Mutating a minibinder against a YopX domain protein

The target was a YopX protein domain-containing protein from a marine sediment metagenome.

Target sequence: MTEKRETREIKFRLRLDNKIVGYEKWYSGERAEVTPDTPGDLYWRAKPVWLYSTDGKRWTPNIIFHNQKDPCTNRPDKNGAEIYEGDIIAPAFDRPWNYEVYWDDRDSSWRMRIWGEMQYDKTTALMFAERGAVFGNIYENPELIA

Starting binder sequence: MDEDLSPEDRRKLRNAKRHLGHLRRALQRFRAEGDDEDAALARALAQGVVASIRKMFPDVEVDDEDLQ

Predicted structure:
Amino acid sequence: MTEKRETREIKFRLRLDNKIVGYEKWYSGERAEVTPDTPGDLYWRAKPVWLYSTDGKRWTPNIIFHNQKDPCTNRPDKNGAEIYEGDIIAPAFDRPWNYEVYWDDRDSSWRMRIWGEMQYDKTTALMFAERGAVFGNIYENPELIA
Amino acid sequence: MDEDLSPEDRRKLRNAKRHLGHLRRALQRFRAEGDDEDAALARALAQGVVASIRKMFPDVEVDDEDLQ
Repeated sequence: MTEKRETREIKFRLRLDNKIVGYEKWYSGERAEVTPDTPGDLYWRAKPVWLYSTDGKRWTPNIIFHNQKDPCTNRPDKNGAEIYEGDIIAPAFDRPWNYEVYWDDRDSSWRMRIWGEMQYDKTTALMFAERGAVFGNIYENPELIA
Repeated sequence: MDEDLSPEDRRKLRNAKRHLGHLRRALQRFRAEGDDEDAALARALAQGVVASIRKMFPDVEVDDEDLQ
């Protein structure tokens, strides 16, 4: 008997410019059919749909207005908080710096860097954030990036 | 006013203060070693963390004299 394969979530943090306004995730519709007894916030579970949340906890199909999205990396920080593109994490591997989470096309991976760092060998793989904590992001907290 | 913070905000403040402490210790070390580039970076990042704490938590006192 094989275990069910966990599906990686397709999830985004939503912004109006530099203001975080909520979250968006894809729901595949793998649940049983909706019945008259289905709670109102679960009636969408019979079909694939985008779900929205202002707090990351309560999810409904009610669209949240936004003009920007930050992908979820699907990796948590040490506190279990989900890490999104543009998050600021510390500490990382071996330095006390404020690190930006970014996607590096050179190796198709999530990495961390001091803001503006262009040299690949001065960046660090996101997997080393497991002992760090998210404490801001580049949009709401520009003061954190020197 | 700290007791009015949500659990998530208390966690954010605690993490920011801990990180500020790490940057301060690094700054002191880099200054003592004469590593001017890393000292300047540590100072700038620590000043940013102080500014962030003051913006998000205006009733929390944060001393920045050692960052001058």

Nothing here was measured: the structures and the effects on binding are all computed predictions.

L45R was predicted to make the binder less potent than the starting design. L45, on the binder's second helix, had rested against target W97, N98 and A146. The arginine still met N98, reached I145 and hydrogen-bonded to the target backbone at I114 and A146, while binder L41 picked up target W115. However, both position 45 and binder L23 lost touch with target W97, and the new polar contacts apparently did not pay for that lost hydrophobic packing. The starting design remained the current lead.

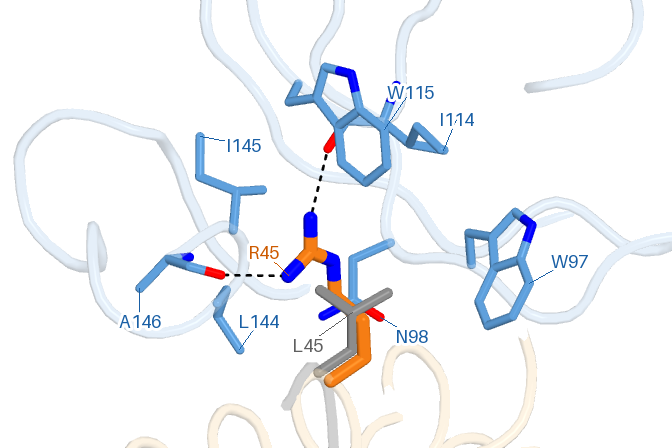
L45R near target W97, N98, I114, I145 and A146, with the old side chain in gray, the new one in orange and target residues in blue. Only one of the repeated predictions is pictured each time, with dashes for its possible hydrogen bonds; only those that persist from model to model count as bonds in the text.

For G48Y, the predicted outcome against the current lead was a large loss. G48, on the second helix, had only grazed target E143 and L144, and with tyrosine there the binder could not be placed reliably. Glycine lets a helix approach another surface very closely, so the light contact probably did not mean there was room for a ring.

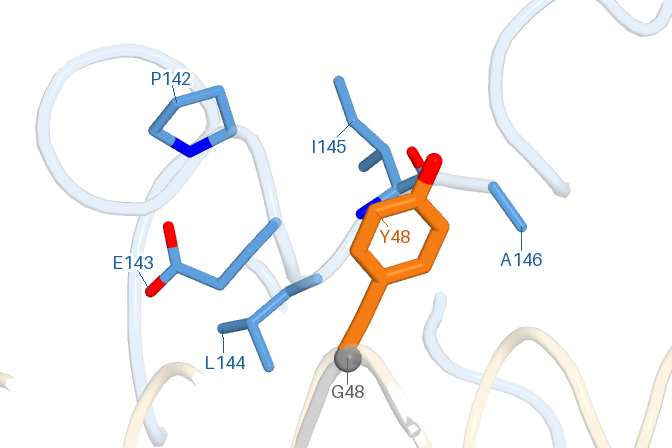
G48Y laid onto the earlier design's pose, beside target P142 through A146.

With A26V, computed affinity fell far below that of the current lead. A26, on the binder's first helix, had just brushed target P96, and the valine mutant had no dependable binding pose. Valine is only modestly larger, but it branches next to the backbone and suits a helix less well than alanine. Either crowding or helix strain could have been responsible.

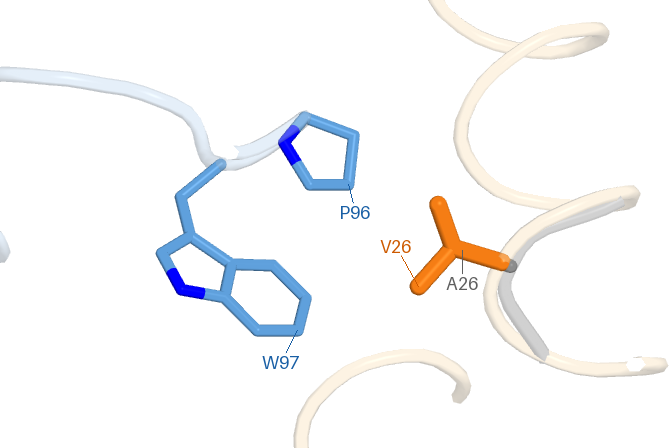
A26V laid onto the earlier design's pose, with target P96 and W97.

After A42V, the binder was expected to hold the target much more loosely than the current lead did. The methyl group of A42, on the second helix, had sat directly against target W97. No trustworthy complex emerged with valine, which suggests that the tryptophan needed the space a small side chain left it.

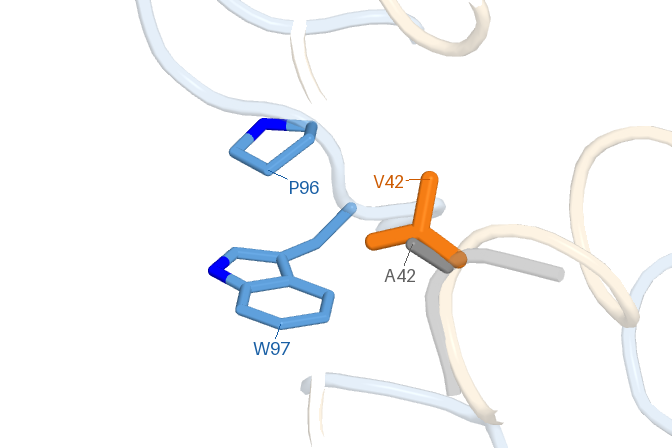
A42V beside target P96 and W97.

H19R was a large predicted loss for binding. H19, on the first helix, had lain against target A90, P96 and F135 while hydrogen-bonding to N98 and the backbone of P96. The arginine mutant could not be docked with confidence. Arginine can donate hydrogen bonds too, but a long, charged chain was probably a poor substitute for a compact ring in this partly hydrophobic site.

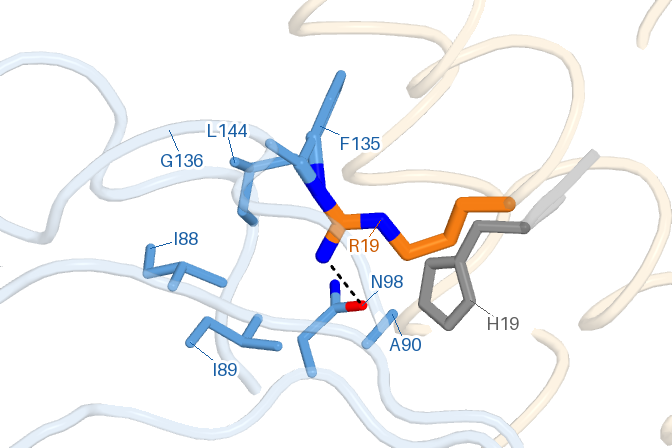
H19R among target residues including A90, N98, F135 and L144.

L23F was predicted to leave the binder far less potent than the current lead. L23, one helical turn beyond H19, had nestled against target P96 and W97. Phenylalanine kept the position hydrophobic, yet the binding mode became uncertain. The likely inference is that shape mattered, and that a flat ring could not fit where the branched leucine had.

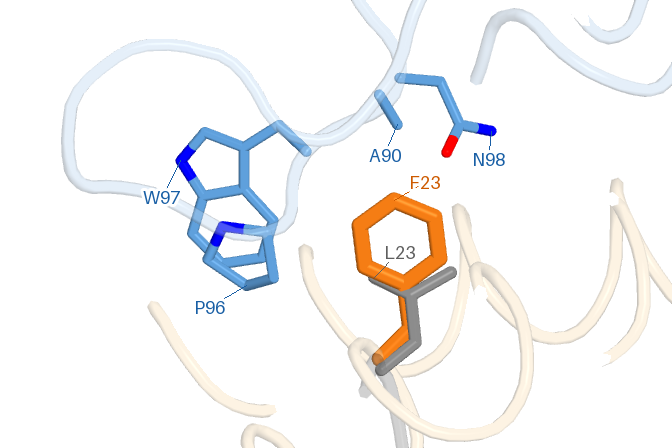
L23F laid onto the earlier design's pose, with target A90, P96, W97 and N98.

The computed outcome for H19V was a heavy loss relative to the current lead, with no reliable pose. Valine might seem to suit target A90, P96 and F135, but it is short and cannot make the histidine's hydrogen bonds to P96 and N98. Hydrophobic character alone seemed insufficient here.

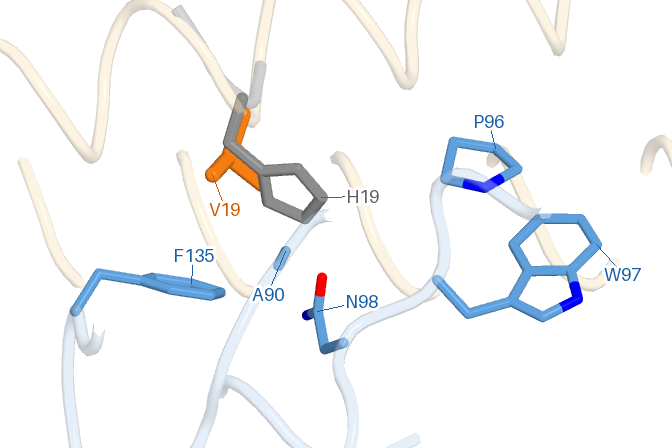
H19V laid onto the earlier design's pose, near target A90, P96, N98 and F135.

For H22F, predicted affinity dropped well below the current lead's. H22, on the binder's first helix, had made only glancing contact with target P96. Aromatic rings often stack well on proline, but this mutant found no convincing position on the target. So faint an original contact does not explain so large an effect.

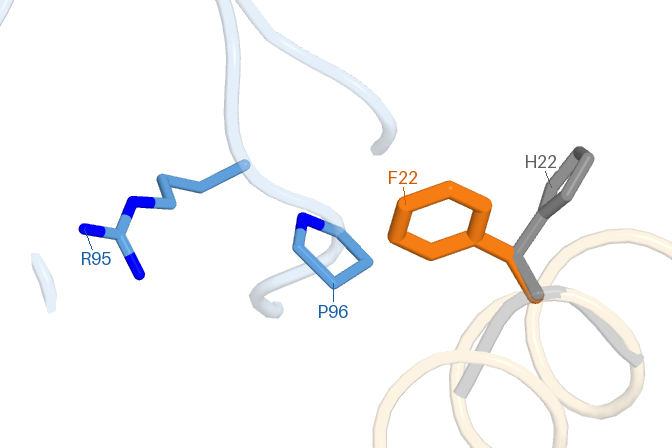
H22F laid onto the earlier design's pose, beside target R95 and P96.

After H19W, the modelled grip on the target was much weaker than the current lead's, and the pose was again unresolved. Tryptophan retains a ring and a hydrogen-bond donor, but it was probably too bulky for the space among target A90, P96 and F135. Taken with arginine and valine, it suggested that the site required histidine's particular combination of size and polar geometry.

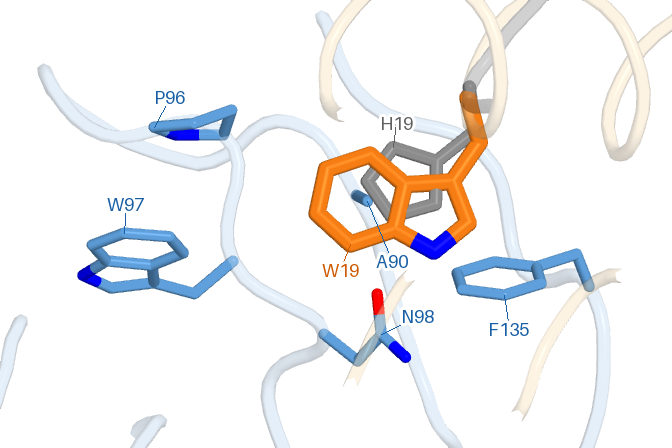
H19W laid onto the earlier design's pose, near target A90, P96, N98 and F135.

D38L was a predicted loss for binding. D38, early in the second helix, had formed a salt bridge with target R95 and also touched W97. Leucine kept the tryptophan contact but could not pair with the arginine, and binder L23 slipped away from W97 as well. The charge pair appeared to be worth more than extra hydrophobic surface, perhaps because it helped keep the binder seated on this loop.

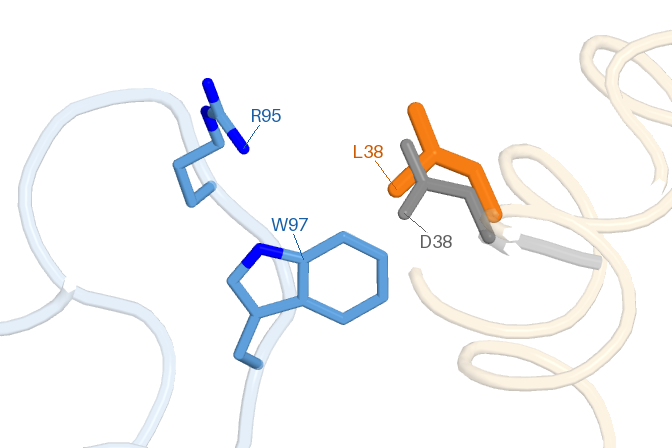
D38L with target R95 and W97.

H22Y was expected to make the binder much less potent than the current lead. In place of the histidine's light touch on target P96, there was no well-defined binding mode. Adding a hydroxyl did not rescue what phenylalanine had lost, hinting that a six-membered ring was unwelcome here, although the contacts did not show why.

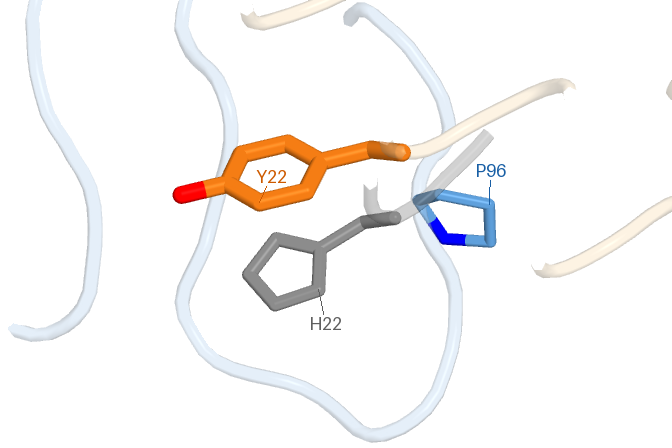
H22Y beside target P96.

For A51Y, the prediction was a large loss against the current lead. A51, on the second helix, had lain against target E143, a residue also held by binder S52 and K55. The tyrosine mutant could not be positioned with any certainty. As at G48 a turn earlier, a bulky ring may have kept the helix from approaching the target closely enough.

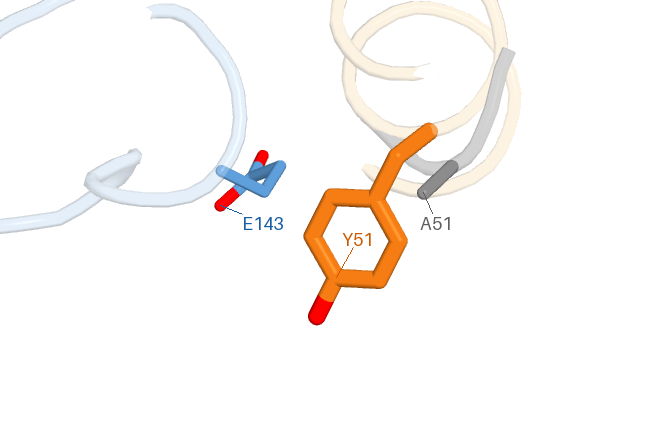
A51Y beside target E143.

With L23S, computed affinity decreased sharply from that of the current lead, and no credible pose remained. Serine is small and polar, and could offer little of the greasy surface that leucine had presented to target P96 and W97. Shrinking this side chain thus looked no more tolerable than enlarging it.

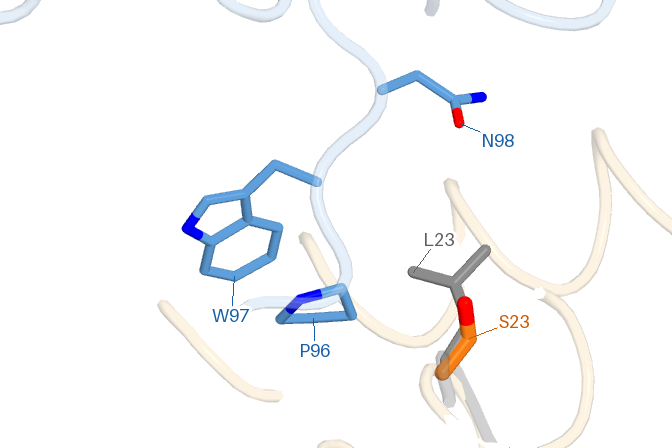
L23S with target P96, W97 and N98.

After F30N, the binder was predicted to hold on about as tightly as the current lead. F30, late in the first helix, had leaned on target W97, whereas asparagine scarcely reached it. That contact was apparently dispensable, perhaps because binder L23, L41, A42 and L45 already surrounded the tryptophan. With no gain to show, the mutation was not kept.

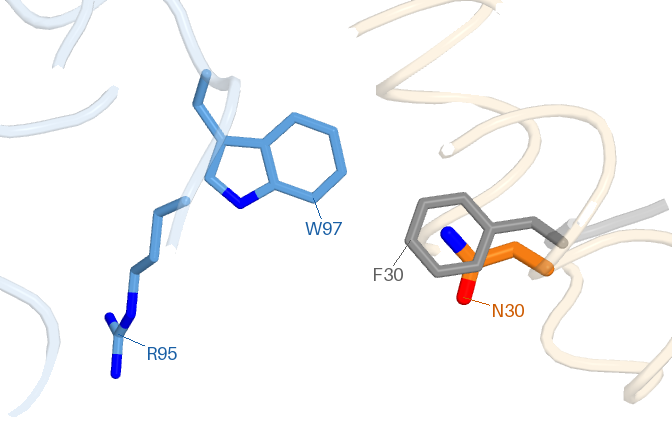
F30N near target R95 and W97.

L23Y was a severe predicted loss for binding. The leucine's fit against target P96 and W97 gave way to an uncertain pose, as it had with phenylalanine and serine. Together these mutants pointed to a need for a medium-sized aliphatic side chain.

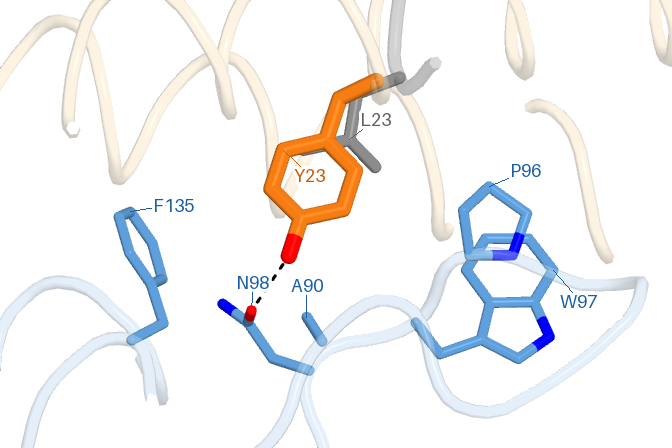
L23Y among target A90, P96, W97, N98 and F135.

P7D was predicted to make the binder more potent than the current lead. Position 7, at the start of the first helix, had no persistent target contact as either proline or aspartate. The new interactions appeared farther along that helix: binder K12 formed a salt bridge with target E140, binder N15 hydrogen-bonded to the backbone of target V134, and binder R29 paired with target D94.

An acidic residue near a helix's amino terminus can complement the helix dipole, so the mutation may have steadied or slightly repositioned the helix. The contacts did not establish that mechanism. The P7D mutant became the current lead, and the following mutations were made on it.

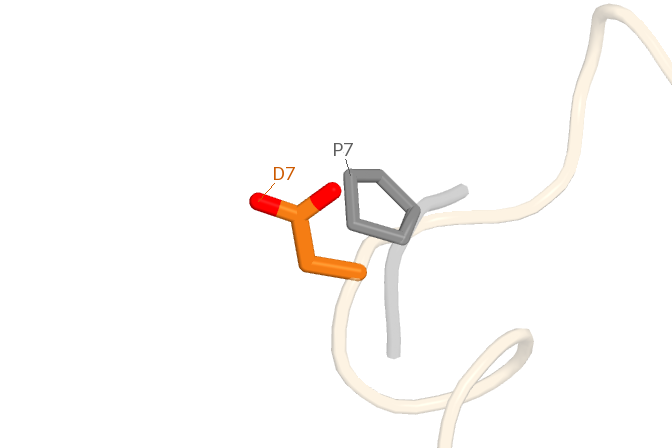
P7D, with no target residue close enough to be drawn.

The predicted outcome for H22R, compared with the new lead, was a wash. In that lead, H22 rested against target P96. Arginine preserved the contact, extended to target A92 and hydrogen-bonded to the backbone of F93. Its flexibility may have let it fit where phenylalanine and tyrosine had not, though those were tried without P7D. The cost of ordering a long side chain may also have offset the added contacts. Histidine was retained.

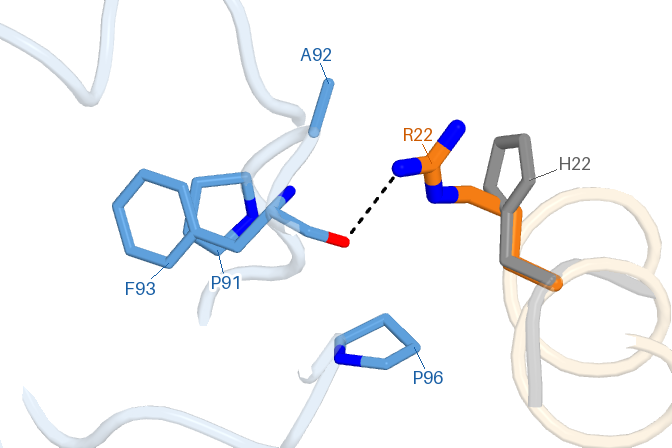
H22R with target P91, A92, F93 and P96.

With R29I, computed affinity fell far below the current lead's. R29, late in the first helix, had made both a salt bridge to target D94 and a hydrogen bond to its backbone. Isoleucine could make neither and had no lasting contact with the target. Reaching this part of the loop seemed to require a long side chain with a polar tip.

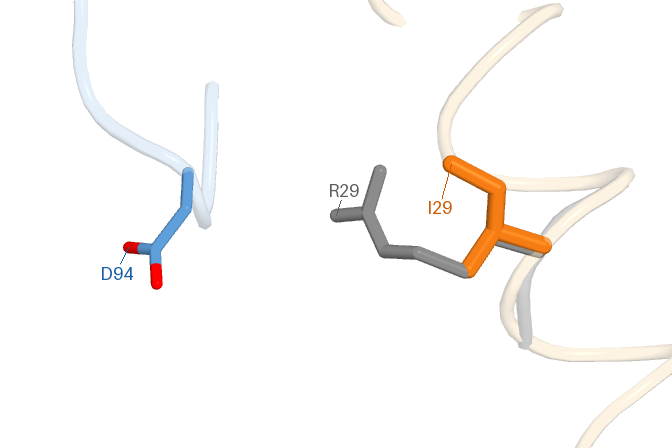
R29I near target D94.

After L45F, the binder was predicted to hold the target more tightly than the current lead did. Leucine had contacted target W97 and N98. Phenylalanine kept both, reached I114 and W115, and made a hydrogen bond to N98 through its own backbone. Binder D38 also settled against target R95. Binder R29 lost its salt bridge to target D94 but kept the backbone hydrogen bond, so the charge pair itself was apparently not essential.

Arginine at position 45 had also reached toward target I114, but had given up W97. The phenyl ring probably did better because it filled the hydrophobic space by the two tryptophans without bringing a charge into it. L45F was carried forward.

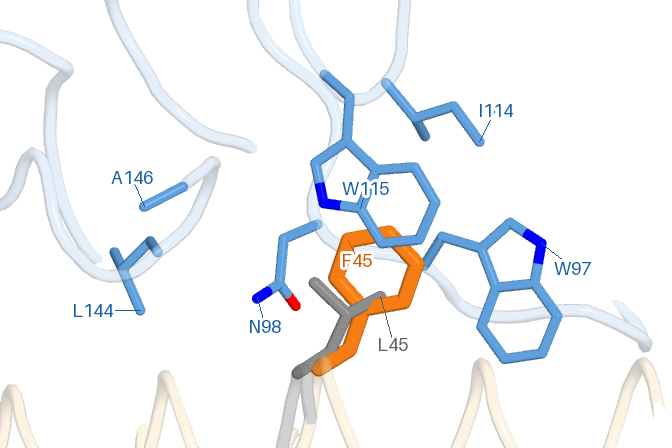
L45F among target residues including W97, N98, I114 and W115.

The best design of the run was therefore P7D/L45F. It was predicted to bind far better than the starting design, and its interface was modelled with confidence.

Final binder sequence: MDEDLSDEDRRKLRNAKRHLGHLRRALQRFRAEGDDEDAALARAFAQGVVASIRKMFPDVEVDDEDLQ

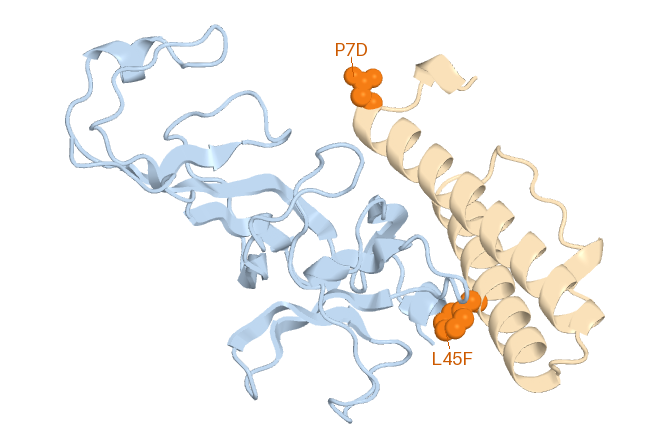
The whole final complex, with the target in pale blue, the binder in pale orange and the side chains that differ from the start as orange spheres.

The predictions favored a binder that closely enclosed P96 and W97 of the target loop. On the first helix, that meant histidine at 19, combining packing with hydrogen bonds to target P96 and N98, and leucine at 23. On the second, it meant phenylalanine at 45, spanning target W97, I114 and W115, with L41 alongside. The alanines at binder positions 26 and 42 were best left small.

Around that core, the predictions favored polar partners for polar groups: binder D38 for target R95, and binder R29 for the backbone of target D94. Binder K12, N15, S52 and K55 engaged the target's stretch from A133 to L144, although their individual worth was not tested. Aspartate was preferred to proline at binder position 7, away from the interface, while position 30 tolerated asparagine and position 22 tolerated arginine.

The changes to avoid, by these predictions, were bulky rings at binder positions 22, 23, 48 and 51, valine at 26 or 42, serine at 23, arginine at 45, replacement of H19, and hydrophobic substitutes for R29 or D38. Added bulk paid off only at position 45, where the target appeared to have hydrophobic surface within reach and room for a ring.